# Shaping a minibinder against a TerB family protein

The target is a TerB family tellurite resistance protein from Burkholderiales, possibly a single domain of it: MSETFNLSQLEAMWVLGLLLGEELPEHAASALEEGFDSEAILQLSICSPNEAEQIHQLFERILAEGGGGKMSKVDALKHYAKQISTSILSDKISPLEGAKLIWRATINSQEREFHELDSFIYAASEMEDRPEDKEFFEKAIREEAQRWEATDVSRNL

The starting binder has 86 residues: MSEKSLKEIIEELRGEFRELWEEAEQYKDEIDPAEQWERFREAAPENLDPDDTPEERLRKYGEAQIEVLRELIEEARRRRREEEGQ

Backbone model:
């Protein structure tokens, strides 16, 4: 059973610069409704969106208390790709939209030697250049998403 | 003991904080963000009970934080008044 509050997914988005601090109080409120009630989560849930420094420090404390807070950009890309793959397979986003999100995340990470997401990037690029091949590349993206959804991205360090 | 839901308590506390932060903005140069964070971190509810429900705990921590912010605002007012009195 998966939980709606997922600290590793939030950490991944945070590391990649894809999560706005102003979004964190609502995530903390959701965590409270799910039964997570640490002191830092309680305090974060009542922050105003404009309390950027307090939000940042509280979230880092939540990460540290949960055993995280040191996710590398490569590990964050793997977590994010798995998250987006799940969304593609559940039809929450289109294959092209998902592949583009993954592509942007790889650019923003500046991890130039990490190539494990290249299939998503290639398919997104080709769909823009060759729209007549849409069905082929959408199938390729879904097949890649199936592999990523099955991937164990648990932190081993 | 409150009978309000977690969501209702969160919104109530957010509203009270919003009003105080609007006032604190007038004194942003007299309130050091690092000092503010340290004061919030050190604030502990006087009546914390291990058997408190999440609702009770949230209210106690929220009220302690509100009191810290009120104190910071009052200290900032005093500092400004003292500076103007020179």

The site combines helices and loops between target Pro25 and Gln57. Its hydrophobic residues Leu32, Leu42 and Ile46 lie among polar and acidic ones, and three binder helices face it. All structures and binding outcomes here are computed, not measured.

Each trial alters the parent sequence, the best binder so far, and only improvements are carried forward. Substitutions always refer to the binder.

## 1. F17N/W37R

Phe17, on helix 1, rests against target Ile46, while Trp37, on helix 2, meets target Gln54 and Gln57. For F17N/W37R, the predicted strength of binding grows, and this becomes the parent sequence. Asn17 hydrogen-bonds to the target's Ile46 backbone and Glu51, and Arg37 forms a salt bridge with target Glu53 while still touching Gln54. Either polar pairing could explain the gain.

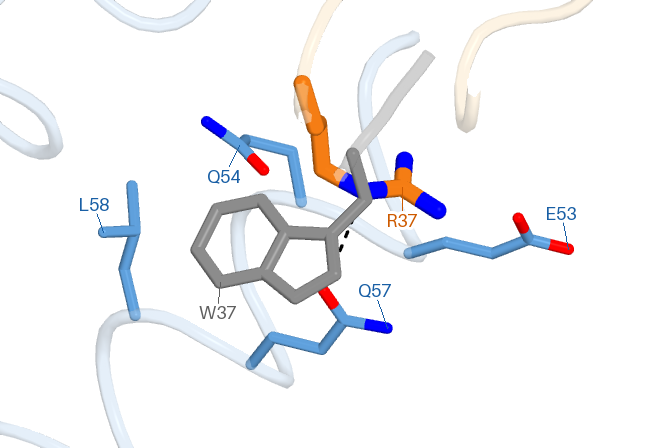
W37R beside target Glu53, Gln54 and Gln57, with the old side chain gray, the new one orange and target residues blue. Throughout, dashed lines are the polar contacts of just the one model drawn; the discussion ignores those that don't recur across predictions.

## 2. N17G/Q65E

Asn17 links target Ile46 and Glu51, whereas Gln65, on helix 3, only grazes the site. With N17G/Q65E, modelled affinity worsens. Gly17 makes no lasting contact, and Glu65 hydrogen-bonds to target Gln54 but lies near Glu51. Both the lost bonds and repulsion between carboxylates may contribute.

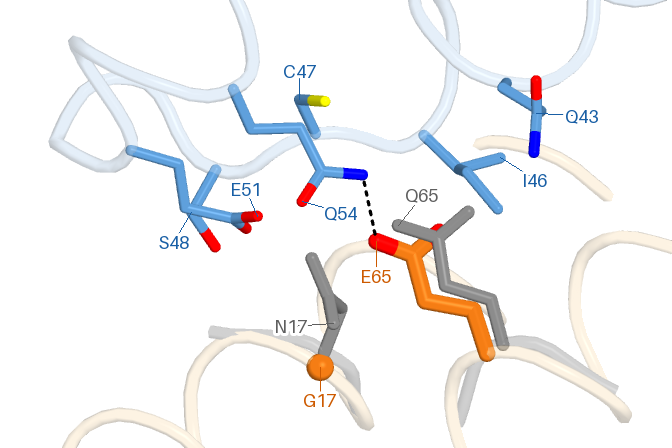
N17G/Q65E with target Gln43, Ile46, Glu51 and Gln54.

## 3. N17S/Y61H

The hydrogen-bonding Asn17 changes along with Tyr61, which lies on helix 3 against target Glu39 and Leu42. N17S/Y61H is predicted to render the binder less sticky. Ser17 only brushes the target, probably being too short to bond as asparagine does, and His61 keeps target Glu39 but loses Leu42. Either loss could matter.

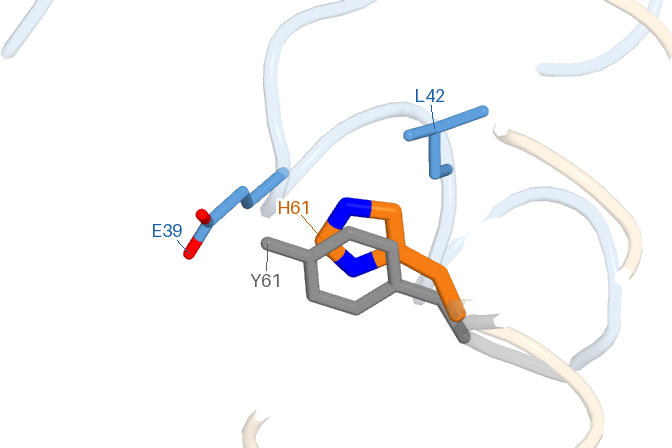
Y61H with target Glu39 and Leu42.

## 4. W21Y

Trp21, on helix 1, covers target loop residues Asn50 and Glu51 and hydrogen-bonds to the latter. The W21Y variant's computed affinity decreases. No reliable placement on the target emerges, so contacts cannot explain the result. Perhaps the loop suits the broad indole better than a smaller ring.

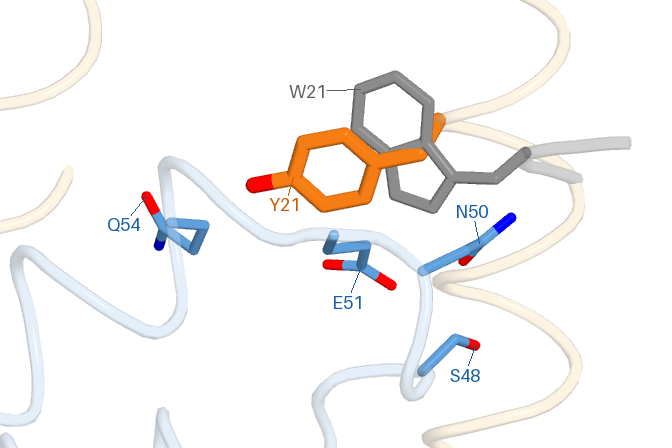
W21Y with target Ser48, Asn50 and Glu51.

## 5. N17Y

Tyrosine replaces Asn17, the partner of the target's Ile46 backbone and Glu51. The N17Y variant's expected grip is looser than before. Its position on the target is uncertain, but a bulky ring plausibly cannot reproduce the compact amide's bonding geometry.

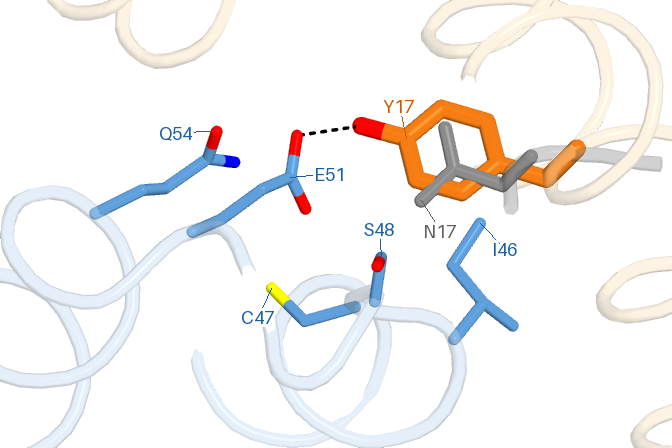
N17Y with target Ile46, Ser48 and Glu51.

## 6. L13V/Y61H

Leu13, on helix 1, touches target Ile46, and Tyr61 touches target Glu39 and Leu42. L13V/Y61H is predicted to bind far less tightly than the parent sequence. The complex cannot be modelled with confidence. Both side chains shrink, which may leave the target's hydrophobic residues poorly covered.

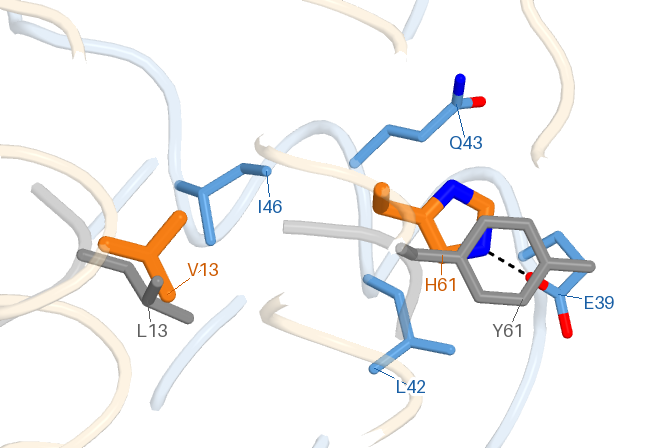
L13V/Y61H with target Glu39, Leu42 and Ile46.

## 7. F40L/L58K

Phe40, on helix 2, leans on target Gln43, and Leu58, on helix 3, on target Leu42. For F40L/L58K, computed binding strength shrinks sharply. No dependable arrangement is found. Burying lysine's charge against a leucine is probably costly, though losing the aromatic ring may also count.

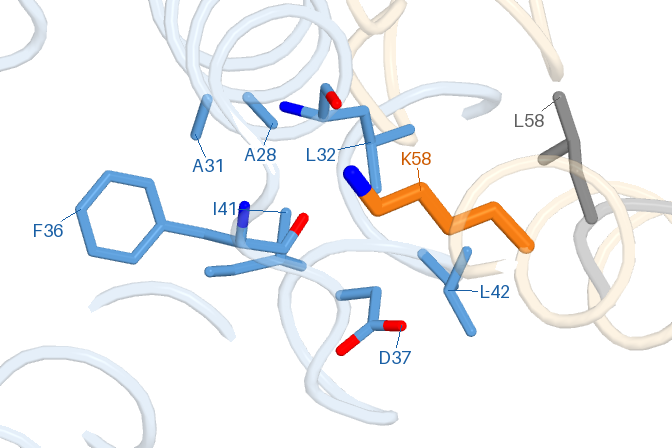
L58K, laid onto the earlier design's pose, with target Leu32, Asp37 and Leu42.

## 8. F40Y/A44I

Phe40 contacts target Gln43, while Ala44, a turn along helix 2, has no steady partner. With F40Y/A44I, predicted affinity improves, and both substitutions join the parent sequence. Each new side chain only skims target Gln43, so direct contacts explain little. The benefit may be indirect: binder Tyr61 gains a hydrogen bond to target Glu39 and contact with Gln43, and binder Lys7 reaches target Glu33.

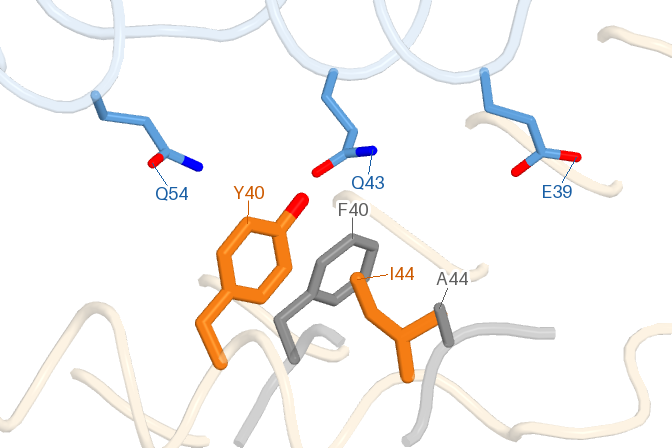
F40Y/A44I with target Glu39, Gln43 and Gln54.

## 9. W21Y/L58Y

Trp21 spans target Ser48, Asn50 and Glu51, and Leu58 meets target Leu42. W21Y/L58Y renders the modelled binder much less sticky. Tyr21 stays on the loop but lacks the hydrogen bond to target Glu51. Tyr58 adds contacts with target Leu32 and Ser45, which binder Leu6 and Ile10 respectively lose. The larger residue may crowd helix 1, compounding a W21Y substitution that is unfavorable alone.

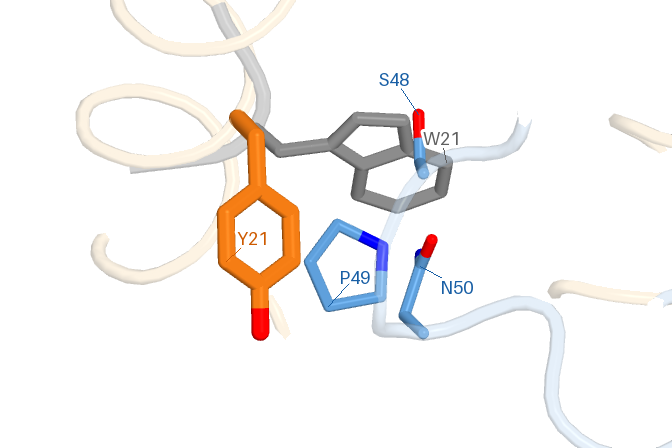
W21Y, with the old binder laid onto the new pose, beside target Ser48, Pro49 and Asn50.

## 10. I10A

Ile10, on helix 1, sits against target Ala29, Leu32 and Ser45. The I10A variant's predicted affinity increases, making it the parent sequence. Ala10 retains only Ser45, but binder Lys7 now lies along target Ala29 and Ser30 and forms a salt bridge with Glu33. Removing bulk appears to let a neighbor settle onto the target, outweighing the lost hydrophobic contact.

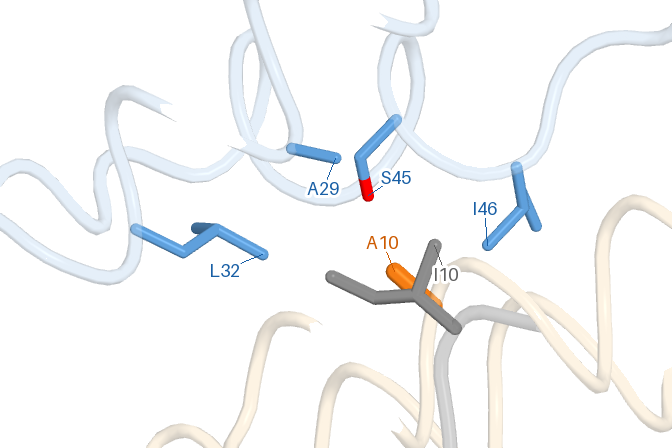
I10A with target Ala29, Leu32 and Ser45.

## 11. Y40E

In the current parent sequence, Tyr40 rests on target Gln43 and hydrogen-bonds to it. The Y40E variant's computed grip is far looser. Glu40 finds no stable partner, and binder Gln65 loses a hydrogen bond to target Glu51. Glutamate likely suffers both from lacking a ring and from facing an acidic surface.

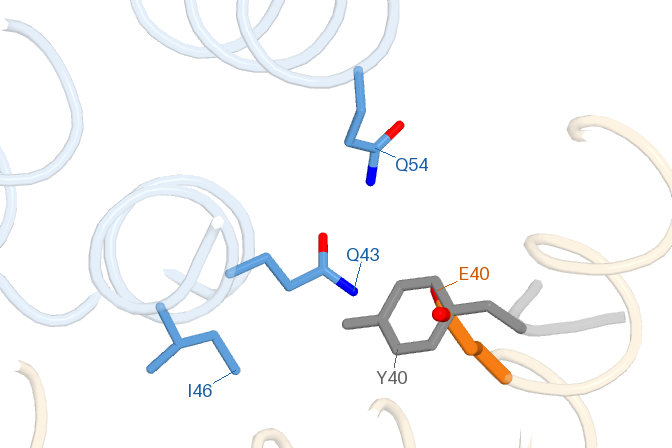
Y40E with target Gln43, Ile46 and Gln54.

## 12. P54G/Y61D

On helix 3, Pro54 touches target Asp37, while Tyr61 hydrogen-bonds to target Glu39 and lies across Leu42 and Gln43. P54G/Y61D is expected to bind much less tightly than the parent sequence. Gly54 loses its contact, and Asp61 puts negative charge beside target Glu39. Repulsion and lost packing are likely causes, and glycine may also loosen the helix.

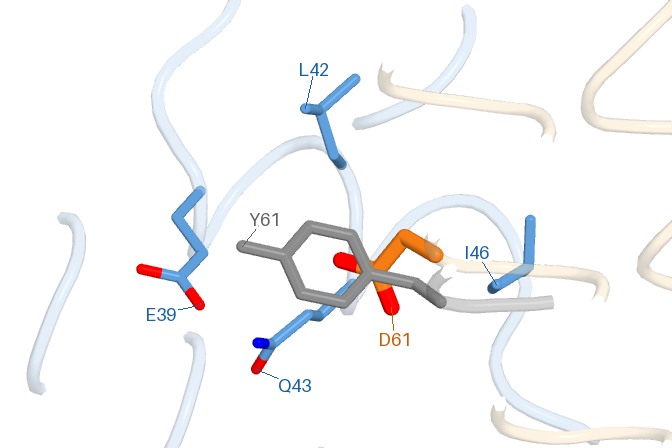
Y61D with target Glu39, Leu42 and Gln43.

## 13. N17A

Asn17 still bonds to the target's Ile46 backbone and Glu51. For N17A, modelled binding strength shrinks. Ala17 merely grazes target Ser48, and binder Arg14 loses its hydrogen bond to the target's Pro25 backbone. This lone substitution suggests that the amide itself matters, consistent with the glycine, serine and tyrosine variants.

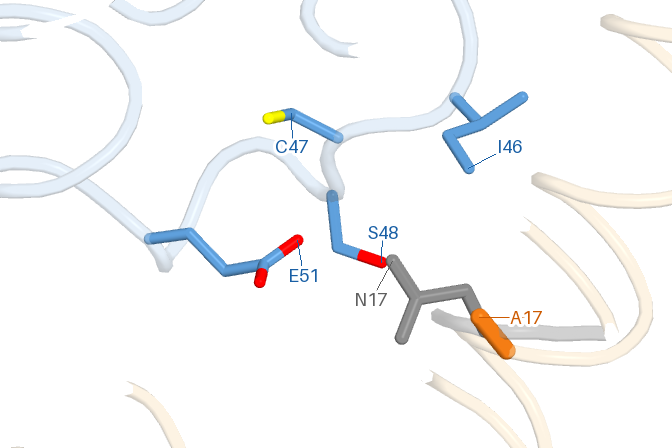
N17A with target Ile46, Ser48 and Glu51.

## 14. R41E/I44P

Arg41 and Ile44, on helix 2, make only glancing contact with target Gln57 and Gln43, respectively. With R41E/I44P, predicted affinity worsens greatly. Glu41 remains marginal and Pro44 has no steady contact, while binder Tyr40 loses its hydrogen bond to target Gln43. Proline may distort the helix, and the charge reversal may suit the acidic target poorly.

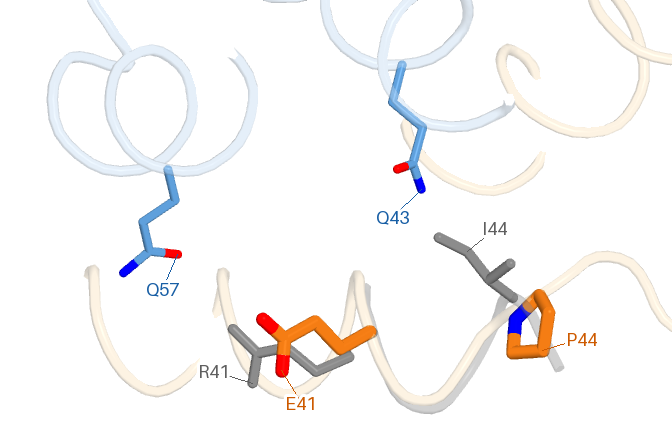
R41E/I44P with target Gln43 and Gln57.

## 15. Y61R

Tyr61 engages target Glu39, Leu42 and Gln43. Y61R is computed to render the binder far less sticky. Arg61 forms a salt bridge with target Glu39 and keeps Gln43 but leaves Leu42, and binder Tyr40 and Gln65 lose their hydrogen bonds. Complementary charge apparently cannot replace the fit of the tyrosine ring.

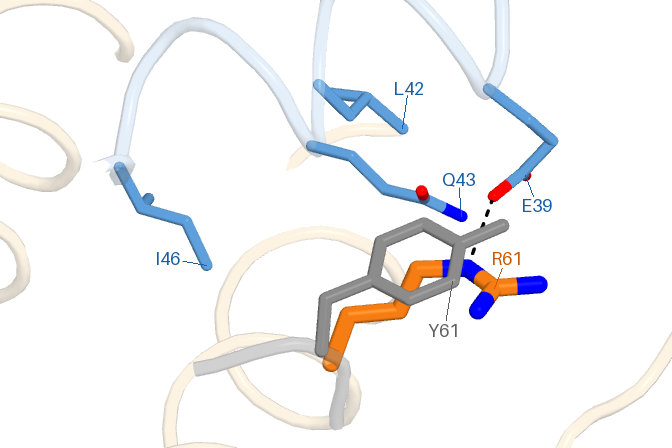
Y61R with target Glu39, Leu42 and Gln43.

## 16. K7H/W21S

On helix 1, Lys7 pairs with target Glu33 and touches Ala29 and Ser30, while Trp21 covers the target loop around Asn50. The K7H/W21S variant's expected affinity decreases steeply. His7 hydrogen-bonds to target Glu26 and Glu33 without a salt bridge, and Ser21 scarcely reaches the loop. Losing the indole plausibly matters, but the effects cannot be separated.

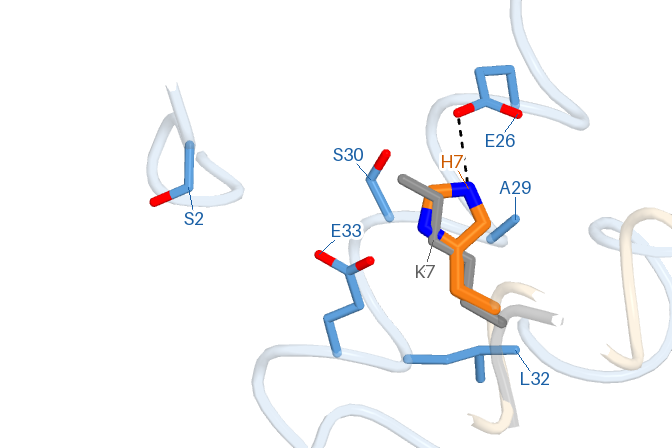
K7H with target Glu26, Ala29, Ser30 and Glu33.

## 17. A10S/L13A

Ala10 meets target Ser45, and Leu13 meets target Ile46. The A10S/L13A variant's predicted grip is much looser than before. Both positions keep their partners, so the contacts do not explain the drop. Alanine may bury less of Ile46, or serine may carry a hydroxyl into a poorly solvated spot.

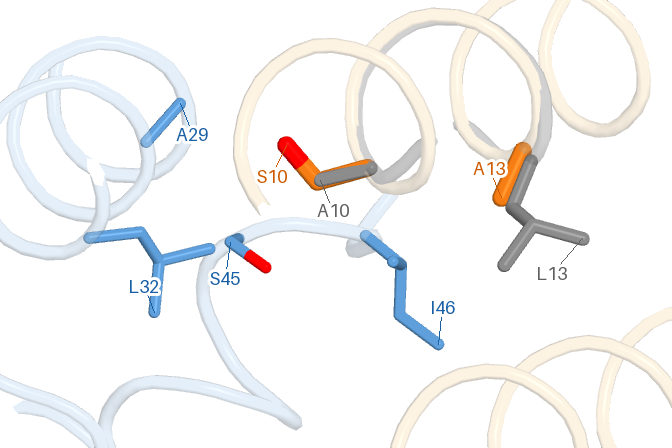
A10S/L13A with target Ser45 and Ile46.

## 18. A10L/Q36N

Ala10 touches target Ser45, and Gln36, on helix 2, just brushes target Glu51. A10L/Q36N is modelled to bind less tightly than the parent sequence. Leu10 adds target Ala29 and Ile46, but binder Lys7 loses its packing against target Ala29, Ser30 and Glu33. Asn36 has no steady contact. Bulk at position 10 again seems to hinder Lys7, although Q36N may contribute.

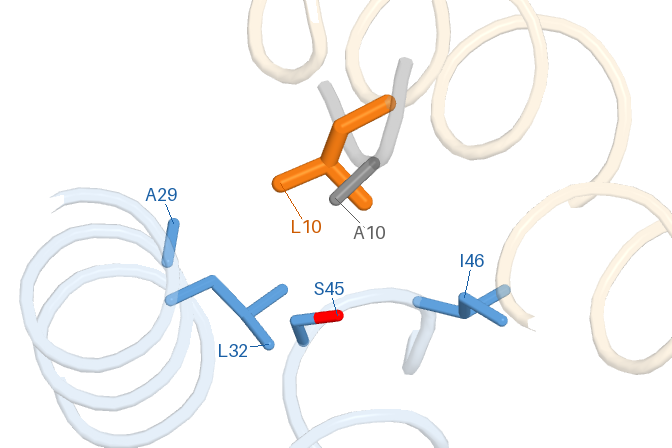
A10L with target Ala29, Ser45 and Ile46.

## What this target wants

The best design carries I10A/F17N/W37R/F40Y/A44I. Its interface is modelled with confidence, and it is predicted to bind far better than the starting binder.

Its sequence is: MSEKSLKEIAEELRGENRELWEEAEQYKDEIDPAEQRERYREAIPENLDPDDTPEERLRKYGEAQIEVLRELIEEARRRRREEEGQ

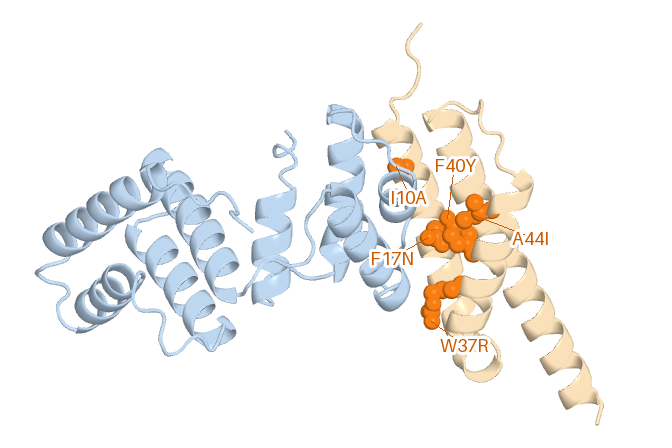
The final complex, with the target pale blue, the binder pale orange and side chains that differ from the start as orange spheres.

On binder helix 1, the predictions favor a small alanine at position 10, which seems to let Lys7 pair with target Glu33. They favor asparagine at 17 for the target's Ile46 backbone and Glu51, and tryptophan at 21 over the adjoining loop. Binder Leu6 covers target Leu32, and binder Arg14 bonds to the target backbone at Pro25 and Ser45, though neither is tested by substitution.

On helices 2 and 3, the predictions favor tyrosines that both pack and hydrogen-bond: Tyr40 at target Gln43, and Tyr61 across target Glu39, Leu42 and Gln43. Support for Arg37 near target Glu53, for Ile44, and for Leu13 and Leu58 over target Ile46 and Leu42 comes only from paired substitutions.

The predictions disfavor bulk at position 10 and the tested replacements for Asn17, Trp21 and Tyr61, even an arginine that gains a salt bridge. They also argue, mostly from paired substitutions, against new carboxylates facing this acidic site, charge or extra bulk at position 58, and proline within helix 2.